# Editing an antibody Fv against a bacterial J domain-containing protein

The target was a J domain-containing protein from a Gammaproteobacteria bacterium.

Target sequence: MMNLTQCYKILDIKGNEDLSKIKRAFIKVALKHHPDKTSNDLDSNQRFIEAREAYDNIMKFKKLTG

Starting Fv, with each chain numbered sequentially: VH: EVQLVESGGGLVKPGGSLRLSCAASGFIFKLDDMSWVRQTPEKRLEWVATITFNGIVTYFPDSVQGRFTISRDNAKNSLYLQMNSLRAEDTAVYYCARVRFLGVMPTIDSWGQGTTVTVSS VL: DIVMTQTPLSLSVTPGQPASISCKSSQSLDLLEDFRFLNWYLQKPGQSPQLLIYLASKRFSGVPDRFSGSGSGTDFTLKISRVEAEDVGVYYCLQNFQEPYTFGGGTKVEIK

The two are predicted to dock like this:
Amino acid sequence: MMNLTQCYKILDIKGNEDLSKIKRAFIKVALKHHPDKTSNDLDSNQRFIEAREAYDNIMKFKKLTG
Amino acid sequence: EVQLVESGGGLVKPGGSLRLSCAASGFIFKLDDMSWVRQTPEKRLEWVATITFNGIVTYFPDSVQGRFTISRDNAKNSLYLQMNSLRAEDTAVYYCARVRFLGVMPTIDSWGQGTTVTVSS
Amino acid sequence: DIVMTQTPLSLSVTPGQPASISCKSSQSLDLLEDFRFLNWYLQKPGQSPQLLIYLASKRFSGVPDRFSGSGSGTDFTLKISRVEAEDVGVYYCLQNFQEPYTFGGGTKVEIK
């Protein structure tokens, strides 16, 4: 399981961003690596999965601390 | 073809518990997030829970937080909803739903047939 | 919570005529000016809901081109250019912009 520091690094954010900026960061990474946008190569699929996990972990943390 | 088949609904007293199951087929279950959505007798649709593809993160609205638990077994292609401390307002048809990224955002793109939960004295 | 308001509550439409359904949100569903987190579903009589439109305007696979979605910010519209008998049912909008994800109250479309 990724810690928050790893999650922030994957989305290229610092961690103090508001929710809108975090969503934008995720979309930026998702656009690069979405299976529909790539030739479905293993690296891109792995990066997309990592971005999904990073985003979900950050959103769960922000929901808890609120 | 995507198939989502819910089971486990029934009649239960207030304060009781039920466990719903959803059997999935026709897609690679472990790659998609999954949700439960319910439809009240008044035909309102309400999101109930989401679980990430790997089962690690779960999401709930305040109305069910602490009472419902969502889980999945990727080896069995199965999704579950444990419902505790049931109330009359939990009476609904419960749908299993697949969440797939269409473009860049998670979207419910497939729904099961539903299983009916009735909470009544 | 984001409140989703659909109008009208019901429509009675002559076959072959257009129909228009409004969905208004209590706050903007736009992100990056390009992404509108609004989806449309149809529940035909006796069936579960099915996806019609995602990202406000993109037709899901297999959805006829007589269905179109538009809008941004807080105001969204689903249009059916020529209503057919198979289009009968209840239409719902859904915002997936932020939790809790919330549906509109539904619009019943029927043939007169």
């Amino acid at each position: 399981m990724m810690n928050l520091t790893q999650c922030y690094k994957i989305l290229d954010i610092k961690g103090n961003e508001d929710l809108s900026k975090i969503k934008r960061a995720f979309i930026k990474v998702a656009l690069k690596h979405h299976p529909d946008k790539t030739s479905n190569d293993l690296d891109s699929n792995q990066r997309f999965i990592e971005a999904r996990e990073a985003y979900d972990n950050i959103m769960k943390f922000k929901k808890l601390t609120g | 073809e995507v198939q989502l088949v819910e089971s486990g609904g029934g009649l239960v007293k207030p304060g009781g518990s039920l466990r719903l199951s959803c059997a999935a087929s026709g897609f690679i279950f472990k790659l998609d997030d999954m949700s439960w959505v319910r439809q009240t007798p008044e035909k309102r649709l309400e999101w109930v829970a989401t679980i990430t593809f790997n089962g690690i993160v779960t999401y709930f609205p305040d109305s069910v937080q602490g009472r419902f638990t969502i889980s999945r077994d990727n080896a069995k292609n199965s999704l579950y909803l444990q419902m505790n401390s049931l109330r009359a307002e939990d009476t609904a048809v419960y749908y299993c739903a697949r969440v797939r990224f269409l473009g860049v955002m998670p979207t419910i793109d497939s729904w099961g047939q539903g299983t009916t939960v009735t909470v009544s004295s | 919570d984001i409140v989703m308001t659909q109008t009208p509550l019901s429509l009675s439409v002559t076959p072959g005529q257009p129909a228009s359904i409004s969905c208004k949100s209590s706050q903007s569903l736009d992100l990056l000016e390009d992404f509108r987190f609004l989806n449309w579903y149809l529940q035909k009589p006796g069936q579960s809901p099915q996806l019609l439109i995602y990202l406000a305007s993109k037709r899901f696979s297999g959805v006829p081109d007589r269905f179109s979605g538009s809008g941004s910010g807080t105001d969204f519209t689903l249009k059916i250019s020529r209503v057919e008998a198979e289009d009968v049912g209840v239409y719902y909008c859904l915002q997936n912009f932020q939790e809790p994800y919330t549906f509109g109250g539904g619009t019943k479309v029927e043939i007169k």

All structures and effects described here came from comparing computed predictions, and none was measured.

Variant 1. Heavy-chain Leu31Gln + light-chain Phe35Thr altered a leucine whose backbone hydrogen-bonded to target Arg52 and a phenylalanine that lay against target Ile27 and Leu31. The predicted verdict on binding was neutral, so the starting design remained the template, the best design so far. Neither new residue held a steady contact with the target. Losing both interactions cost little, which suggested that neither was essential here.

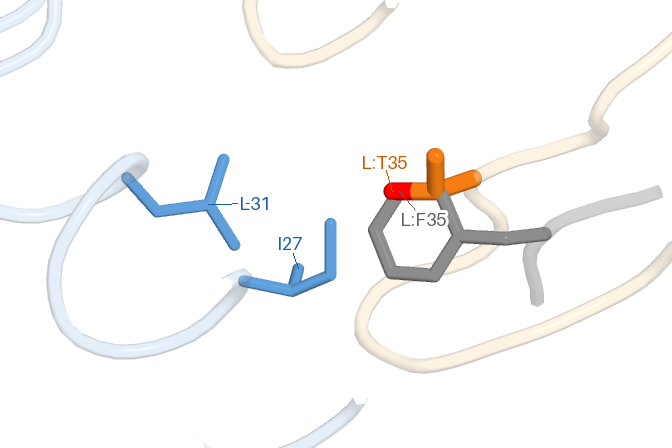
Light-chain Phe35Thr beside target Ile27 and Leu31, with the old side chain gray, the new one orange and the target's residues blue. Dashes in these pictures mark polar contacts in a single prediction; a bond that most other predictions lack is treated as absent in the text.

Variant 2. Heavy-chain Phe101Tyr added a hydroxyl to a CDR-H3 ring that rested against target Phe26, Phe48 and Arg52. This likely made the Fv a tighter binder than the template, and the edit was carried forward. Tyrosine kept the same partners. A ring with a polar tip may suit a site that combines aromatic side chains with an arginine, although no new hydrogen bond appeared to explain the gain.

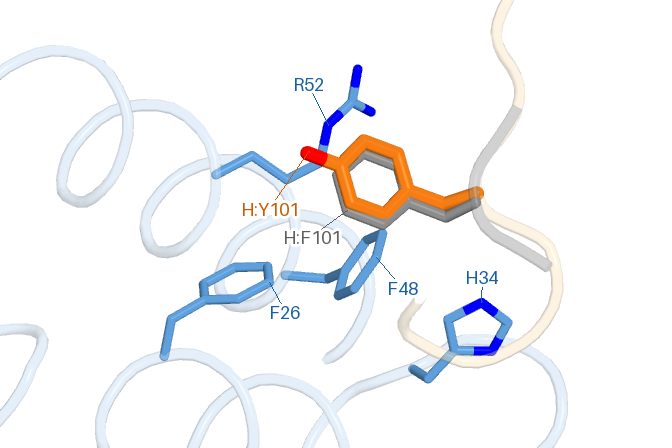
Heavy-chain Phe101Tyr with target Phe26, His34, Phe48 and Arg52.

Variant 3. Heavy-chain Leu31Asn + Tyr101Phe replaced a leucine that only grazed target Arg52 and removed the hydroxyl from the ring beside target Phe26, Phe48 and Arg52. Predicted affinity decreased relative to the template. Asn31 made no lasting contact, while Phe101 kept the tyrosine's neighbors. Since the second edit reversed the gain of variant 2, the missing hydroxyl was the likelier cause, though the asparagine may have contributed.

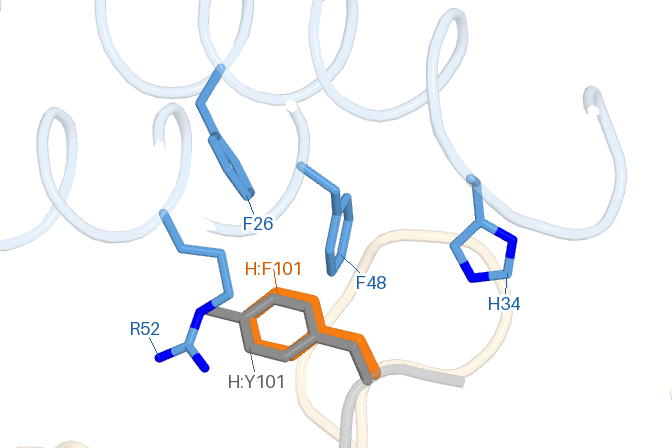
Heavy-chain Tyr101Phe with target Phe26, His34, Phe48 and Arg52.

Variant 4. Heavy-chain Val104Pro + light-chain Phe97Arg changed a valine touching target Ile27, Ala30 and Leu31, and a phenylalanine whose backbone bonded to target Lys23. The resulting Fv was predicted to grip the target about as firmly as the template, which was kept. Proline lost Ala30 but held the other partners. Arginine preserved the backbone bond while bringing positive charge near target Lys23 and Arg24. Elsewhere, heavy-chain Met105 reached target Lys23, light-chain Leu31 left it, and both a hydrogen bond and a charge repulsion at target Asp56 disappeared. These small gains and losses may have cancelled.

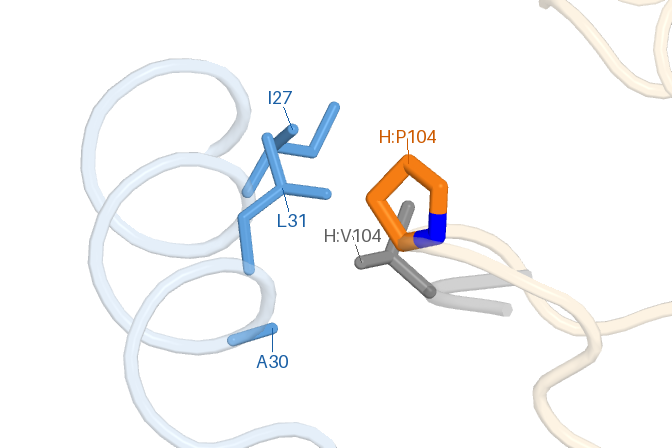
Heavy-chain Val104Pro with target Ile27, Ala30 and Leu31.

Variant 5. Heavy-chain Phe53Tyr + light-chain Asn96Asp modified a CDR-H2 ring lying on target Ile49, Arg52 and Glu53, along with an asparagine that had no steady target contact. Predicted affinity fell far below the template's. The complex could no longer be modelled with confidence, so new contacts could not be read. The hydroxyl may have fitted poorly, or the new charge may have disturbed CDR-L3, but the pairing left the cause unresolved.

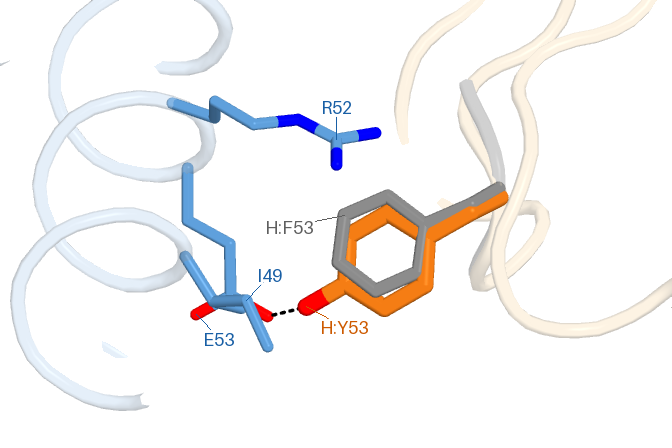
Heavy-chain Phe53Tyr with target Ile49, Arg52 and Glu53.

Variant 6. Heavy-chain Met105Ile + light-chain Phe97Leu exchanged a methionine with no stable contact in the template and the phenylalanine backbone-bonded to target Lys23. For this pair the computed verdict was favorable, and both edits entered the template. Ile105 settled against target Ile27, Leu97 kept the backbone bond, and light-chain Phe37 now touched target Lys23. Isoleucine is less flexible than methionine and plausibly made a steadier hydrophobic contact, although the smaller side chain at light-chain 97 could also have helped.

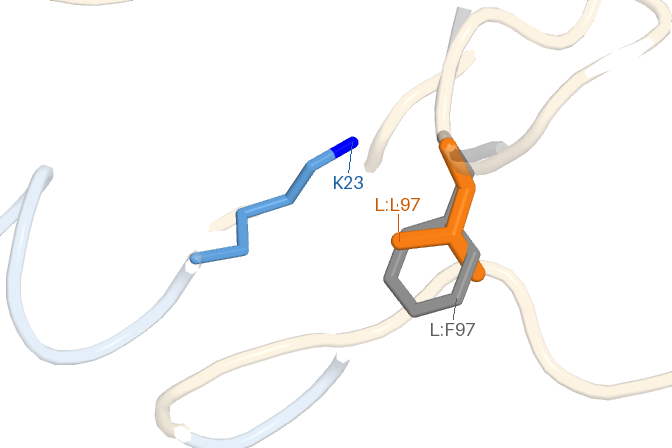
Light-chain Phe97Leu beside target Lys23.

Variant 7. Heavy-chain Thr107Val + light-chain Phe35Tyr involved a threonine without steady target contact and the ring covering target Ile27 and Leu31. Together they probably made a looser binder than the template. Val107 also stayed clear of the target, and Tyr35 kept both hydrophobic partners, so the contacts did not explain the loss. The hydroxyl may have been awkward beside nonpolar residues, or valine may have changed how CDR-H3 was supported.

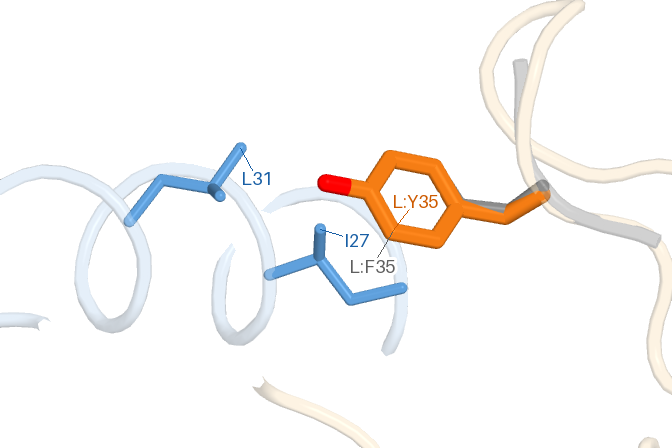
Light-chain Phe35Tyr with target Ile27 and Leu31.

Variant 8. Heavy-chain Gly103Ser + light-chain Glu33Pro replaced a glycine that brushed target His34 and a glutamate with no consistent partner on the target. Modelled affinity increased over the template, and both edits were retained. Neither new residue made a steady contact, but nearby light-chain Leu31 now reached target Ser20. Replacing glycine and introducing proline both restrict a backbone, so the loops may have been held in more useful shapes.

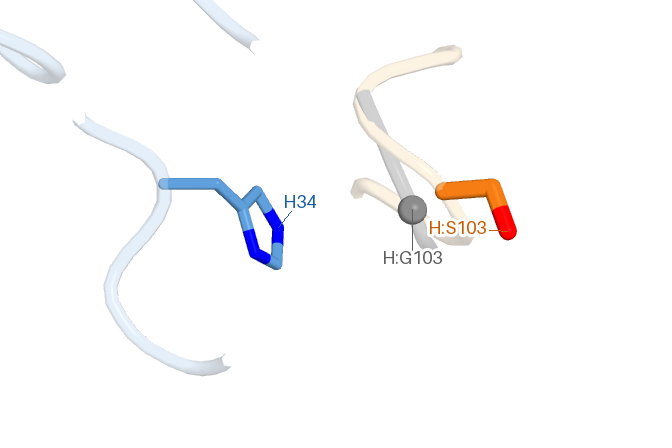
Heavy-chain Gly103Ser near target His34.

Variant 9. Heavy-chain Tyr101Val + light-chain Leu31Gly shrank the ring against target Phe26, Phe48 and Arg52, and removed the leucine side chain against target Ser20, Lys23 and Arg24. This Fv was predicted to hold the target far less firmly than the template. No reliable binding arrangement emerged. Stripping bulk from two separate parts of the interface probably removed too much packing, though the share due to each edit was unknown.

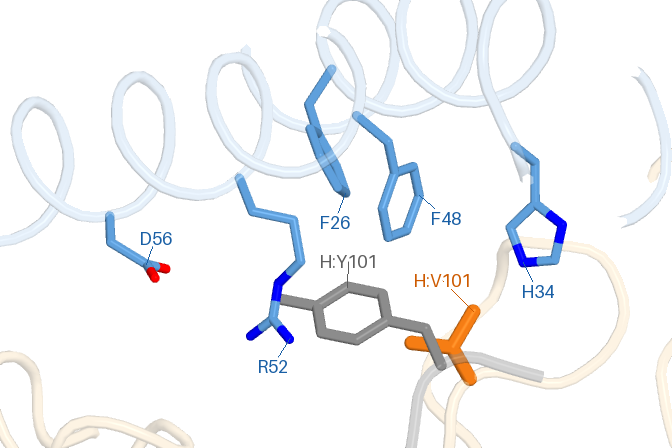
Heavy-chain Tyr101Val with target Phe26, His34, Phe48, Arg52 and Asp56.

Variant 10. Heavy-chain Val99Gly + light-chain Leu32Met changed a valine with no steady target contact and a leucine resting on target Arg24 and Ile27. Predicted affinity improved, and this variant became the template. Met32 kept those partners and extended to target Lys28, while Gly99 made no contact. Heavy-chain Val57 and the backbone of heavy-chain Thr58 engaged target Lys63. Heavy-chain Asp33 no longer sat near the like-charged target Asp56, although heavy-chain Tyr59 lost its hydrogen bond there and light-chain Phe37 left target Lys23. Methionine's reach, a slight reseating of the Fv, or both could have produced the gain.

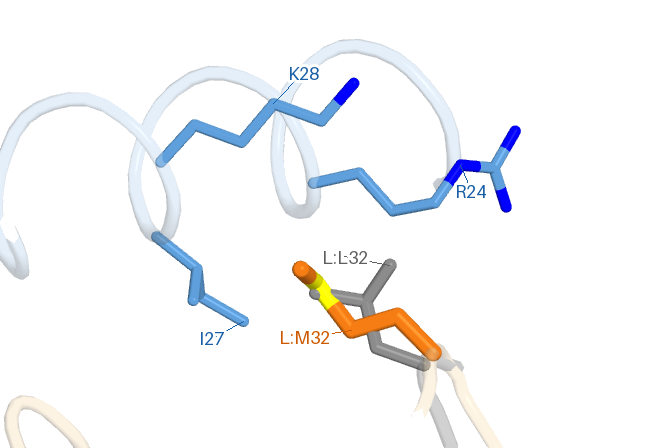
Light-chain Leu32Met with target Arg24, Ile27 and Lys28.

Variant 11. Heavy-chain Ile105Val + light-chain Met32Glu shortened the isoleucine on target Ile27 and put a charge in place of the methionine spanning target Arg24, Ile27 and Lys28. The binding verdict was predicted to be unfavorable against the template. Val105 lost its contact, and Glu32 formed a salt bridge with target Arg24 but gave up the methionine's packing. Both edits thus uncovered Ile27, and an exposed salt bridge, which competes with water, apparently could not compensate.

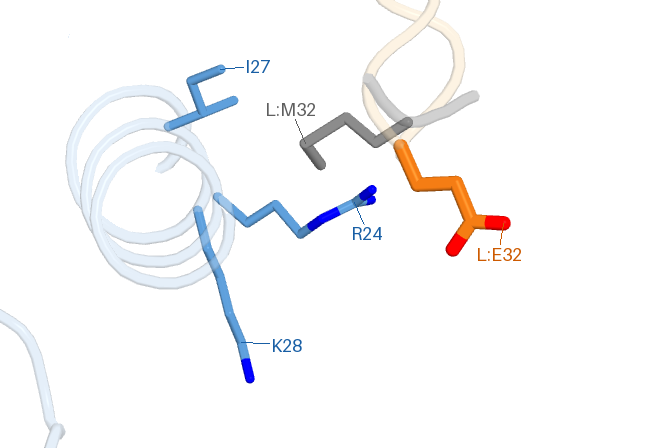
Light-chain Met32Glu with target Arg24, Ile27 and Lys28.

Variant 12. Heavy-chain Tyr101Phe + light-chain Phe35Tyr took a hydroxyl from the ring at target Phe26, Phe48 and Arg52 and added one to the ring at target Ile27 and Leu31. The exchange was expected to loosen binding relative to the template. Both rings kept their partners, while heavy-chain Val57 lost target Lys63. The result agreed with the earlier preference for heavy-chain Tyr101. Light-chain Tyr35 had now featured in two setbacks, but never alone, so its own effect remained uncertain.

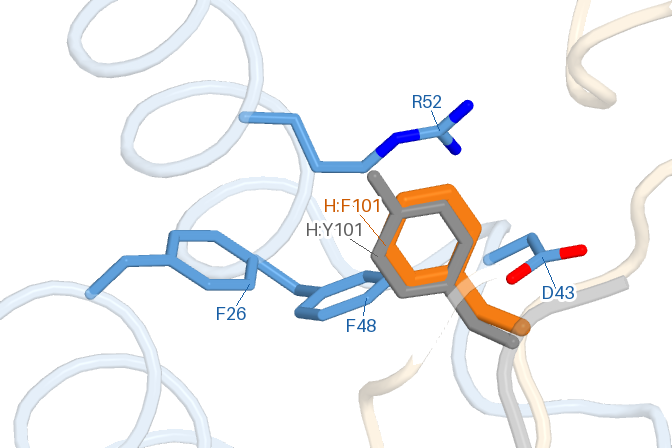
Heavy-chain Tyr101Phe with target Phe26, Asp43, Phe48 and Arg52.

Variant 13. Heavy-chain Val104Phe + light-chain Phe37Tyr enlarged a valine now touching target Ala30, Leu31 and Phe48, and a ring that only skimmed target Ile27. Computed affinity roughly matched that of the template, which stayed in place. Phe104 added target His34, Lys37 and Leu42 to the valine's partners, while Tyr37 remained marginal. Heavy-chain Leu31 and Ser103 also gained contacts, but heavy-chain Asp32 approached the like-charged target Asp43. That repulsion may have offset the extra packing, a reminder that a broader footprint need not be a better one.

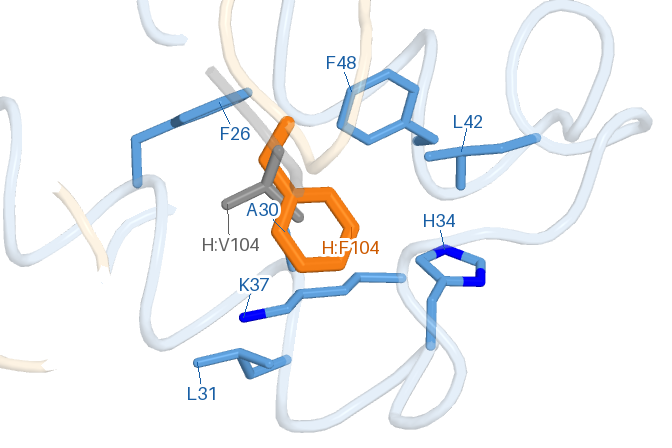
Heavy-chain Val104Phe with target Phe26, Ala30, Leu31, His34, Lys37, Leu42 and Phe48.

Variant 14. Light-chain Met32Pro was a single edit to the residue lying across target Arg24, Ile27 and Lys28. It gave an Fv whose predicted grip was much weaker than the template's. Proline reached only Arg24. Heavy-chain Val104 picked up target Ile27 and the backbone of heavy-chain Ser103 bonded to target His34, without rescuing the design. The position seemed to need a longer hydrophobic side chain, although proline may also have distorted CDR-L1, especially next to light-chain Pro33.

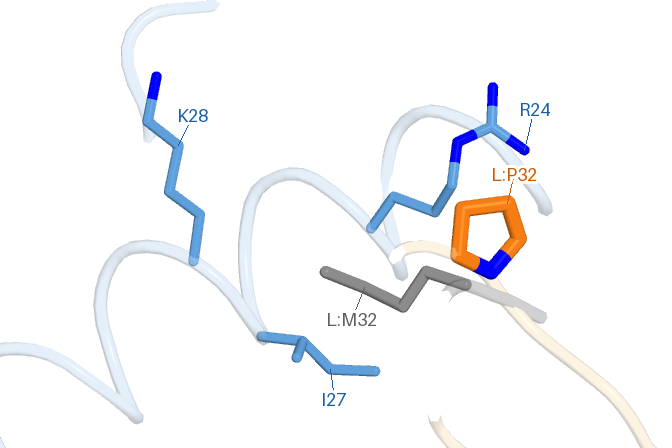
Light-chain Met32Pro with target Arg24, Ile27 and Lys28.

Variant 15. Light-chain Leu31Gln put a polar amide where leucine had nestled against target Ser20, Lys23 and Arg24. Affinity was predicted to be diminished versus the template. Glutamine kept those neighbors and even hydrogen-bonded to the side chain and backbone of Ser20. Lysine and arginine have long nonpolar stems, which leucine probably suited better, and the new bonds may not have repaid the cost of stripping water from an amide.

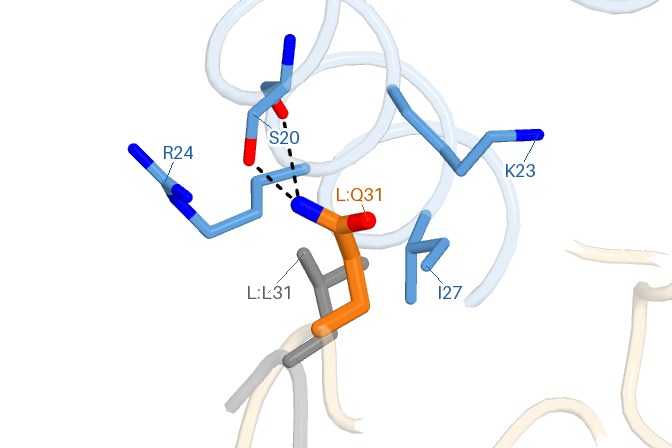
Light-chain Leu31Gln with target Ser20, Lys23, Arg24 and Ile27.

Variant 16. Heavy-chain Leu31Glu + light-chain Leu31Thr replaced the leucine backbone-bonded to target Arg52 and the leucine on target Ser20, Lys23 and Arg24. Here the modelled verdict was strongly unfavorable compared with the template. Glu31 kept the backbone bond but formed no salt bridge, and Thr31 made only glancing contact with target Arg24 and Ile27. CDR-H3 gained the same contacts as in variant 14, light-chain Phe37 regained target Lys23, and heavy-chain Val57 lost target Lys63. Lost light-chain packing was a plausible cause, given variant 15, though the glutamate could not be excluded.

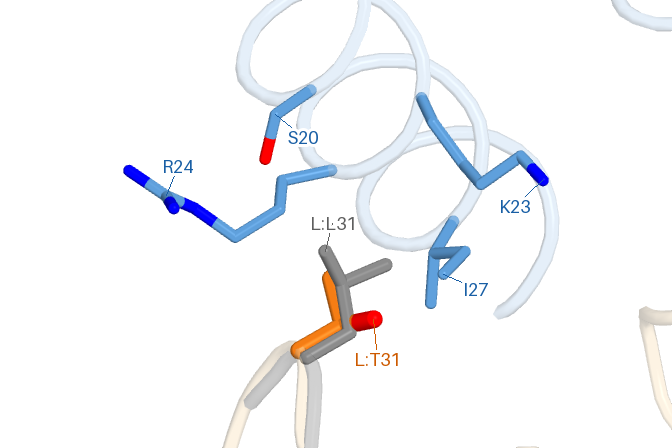
Light-chain Leu31Thr with target Ser20, Lys23, Arg24 and Ile27.

Variant 17. Light-chain Tyr101Lys altered a CDR-L3 residue that had no steady contact with the target. It likely left binding neither tighter nor looser than the template's, and it was not adopted. Lysine also made no contact, although light-chain Phe37 touched target Lys23 again. The position apparently lay far enough from the target to tolerate a very different side chain.

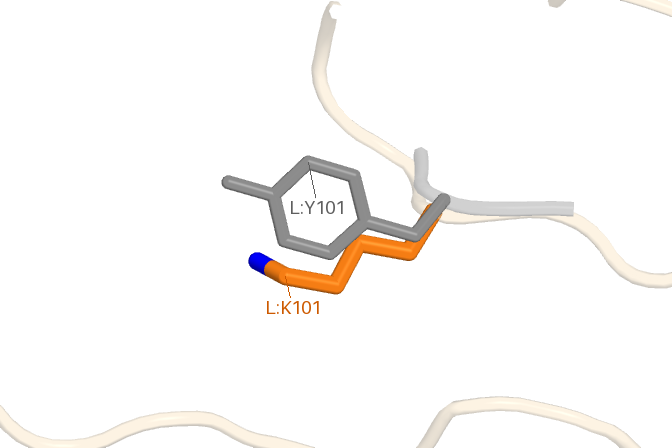
Light-chain Tyr101Lys, with no target residue close enough to be drawn.

Variant 18. Heavy-chain Leu31Val + Ser103Gly changed the leucine backbone-bonded to target Arg52 and a serine that lightly touched target Asp36. Predicted affinity dropped relative to the template. Val31 kept the bond, the Gly103 backbone bonded to target His34, and heavy-chain Val104 reached target Ile27, while heavy-chain Val57 lost target Lys63. A similar shift in CDR-H3 had accompanied variants 14 and 16, so it may mark a poorer seating of the Fv. Neither edit was tested alone.

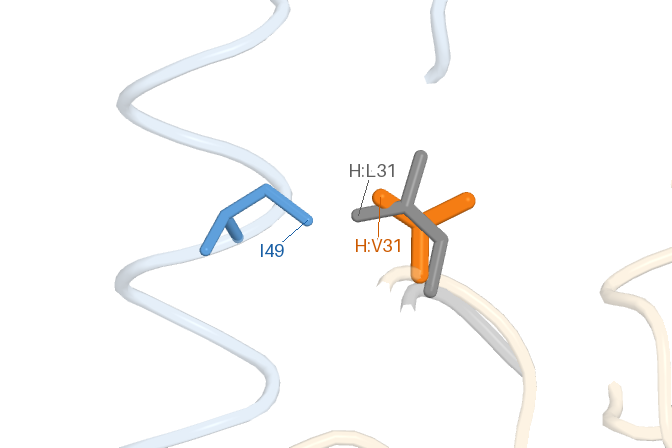
Heavy-chain Leu31Val near target Ile49.

The best design overall was variant 10, with a confidently modelled interface and far better predicted binding than the start. It carried heavy-chain Val99Gly + Phe101Tyr + Gly103Ser + Met105Ile and light-chain Leu32Met + Glu33Pro + Phe97Leu.

Final sequence: VH: EVQLVESGGGLVKPGGSLRLSCAASGFIFKLDDMSWVRQTPEKRLEWVATITFNGIVTYFPDSVQGRFTISRDNAKNSLYLQMNSLRAEDTAVYYCARGRYLSVIPTIDSWGQGTTVTVSS VL: DIVMTQTPLSLSVTPGQPASISCKSSQSLDLMPDFRFLNWYLQKPGQSPQLLIYLASKRFSGVPDRFSGSGSGTDFTLKISRVEAEDVGVYYCLQNLQEPYTFGGGTKVEIK

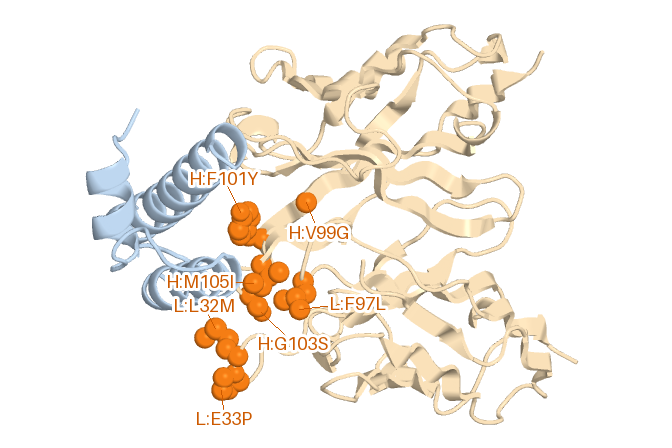
The whole final complex, with the target pale blue, the Fv pale orange and side chains that differ from the start as orange spheres.

For this target, the predictions favored an aromatic ring, preferably tyrosine, at heavy-chain 101 against target Phe26, Phe48 and Arg52. They also favored hydrophobic cover along the target helix from Ser20 to Leu31, supplied by light-chain Leu31, Met32 and Phe35 and heavy-chain Ile105. Heavy-chain 104 accepted nonpolar side chains of several sizes, and light-chain 97 held target Lys23 through its backbone, with leucine in the best design. On the other side, heavy-chain Phe53 lay on target Ile49, Arg52 and Glu53, heavy-chain Asp33 formed a salt bridge with Arg52, and heavy-chain Val57 and Thr58 reached target Lys63. Heavy-chain Gly99 and Ser103 and light-chain Pro33 may have helped through loop shape.

The predictions argued against short or polar replacements at light-chain 31 and 32, even those offering a hydrogen bond or salt bridge, and against giving up heavy-chain Tyr101. With less certainty, because the edits came in pairs, they also disfavored shortening heavy-chain Ile105, adding a hydroxyl at heavy-chain 53 or light-chain 35, and placing aspartate at light-chain 96.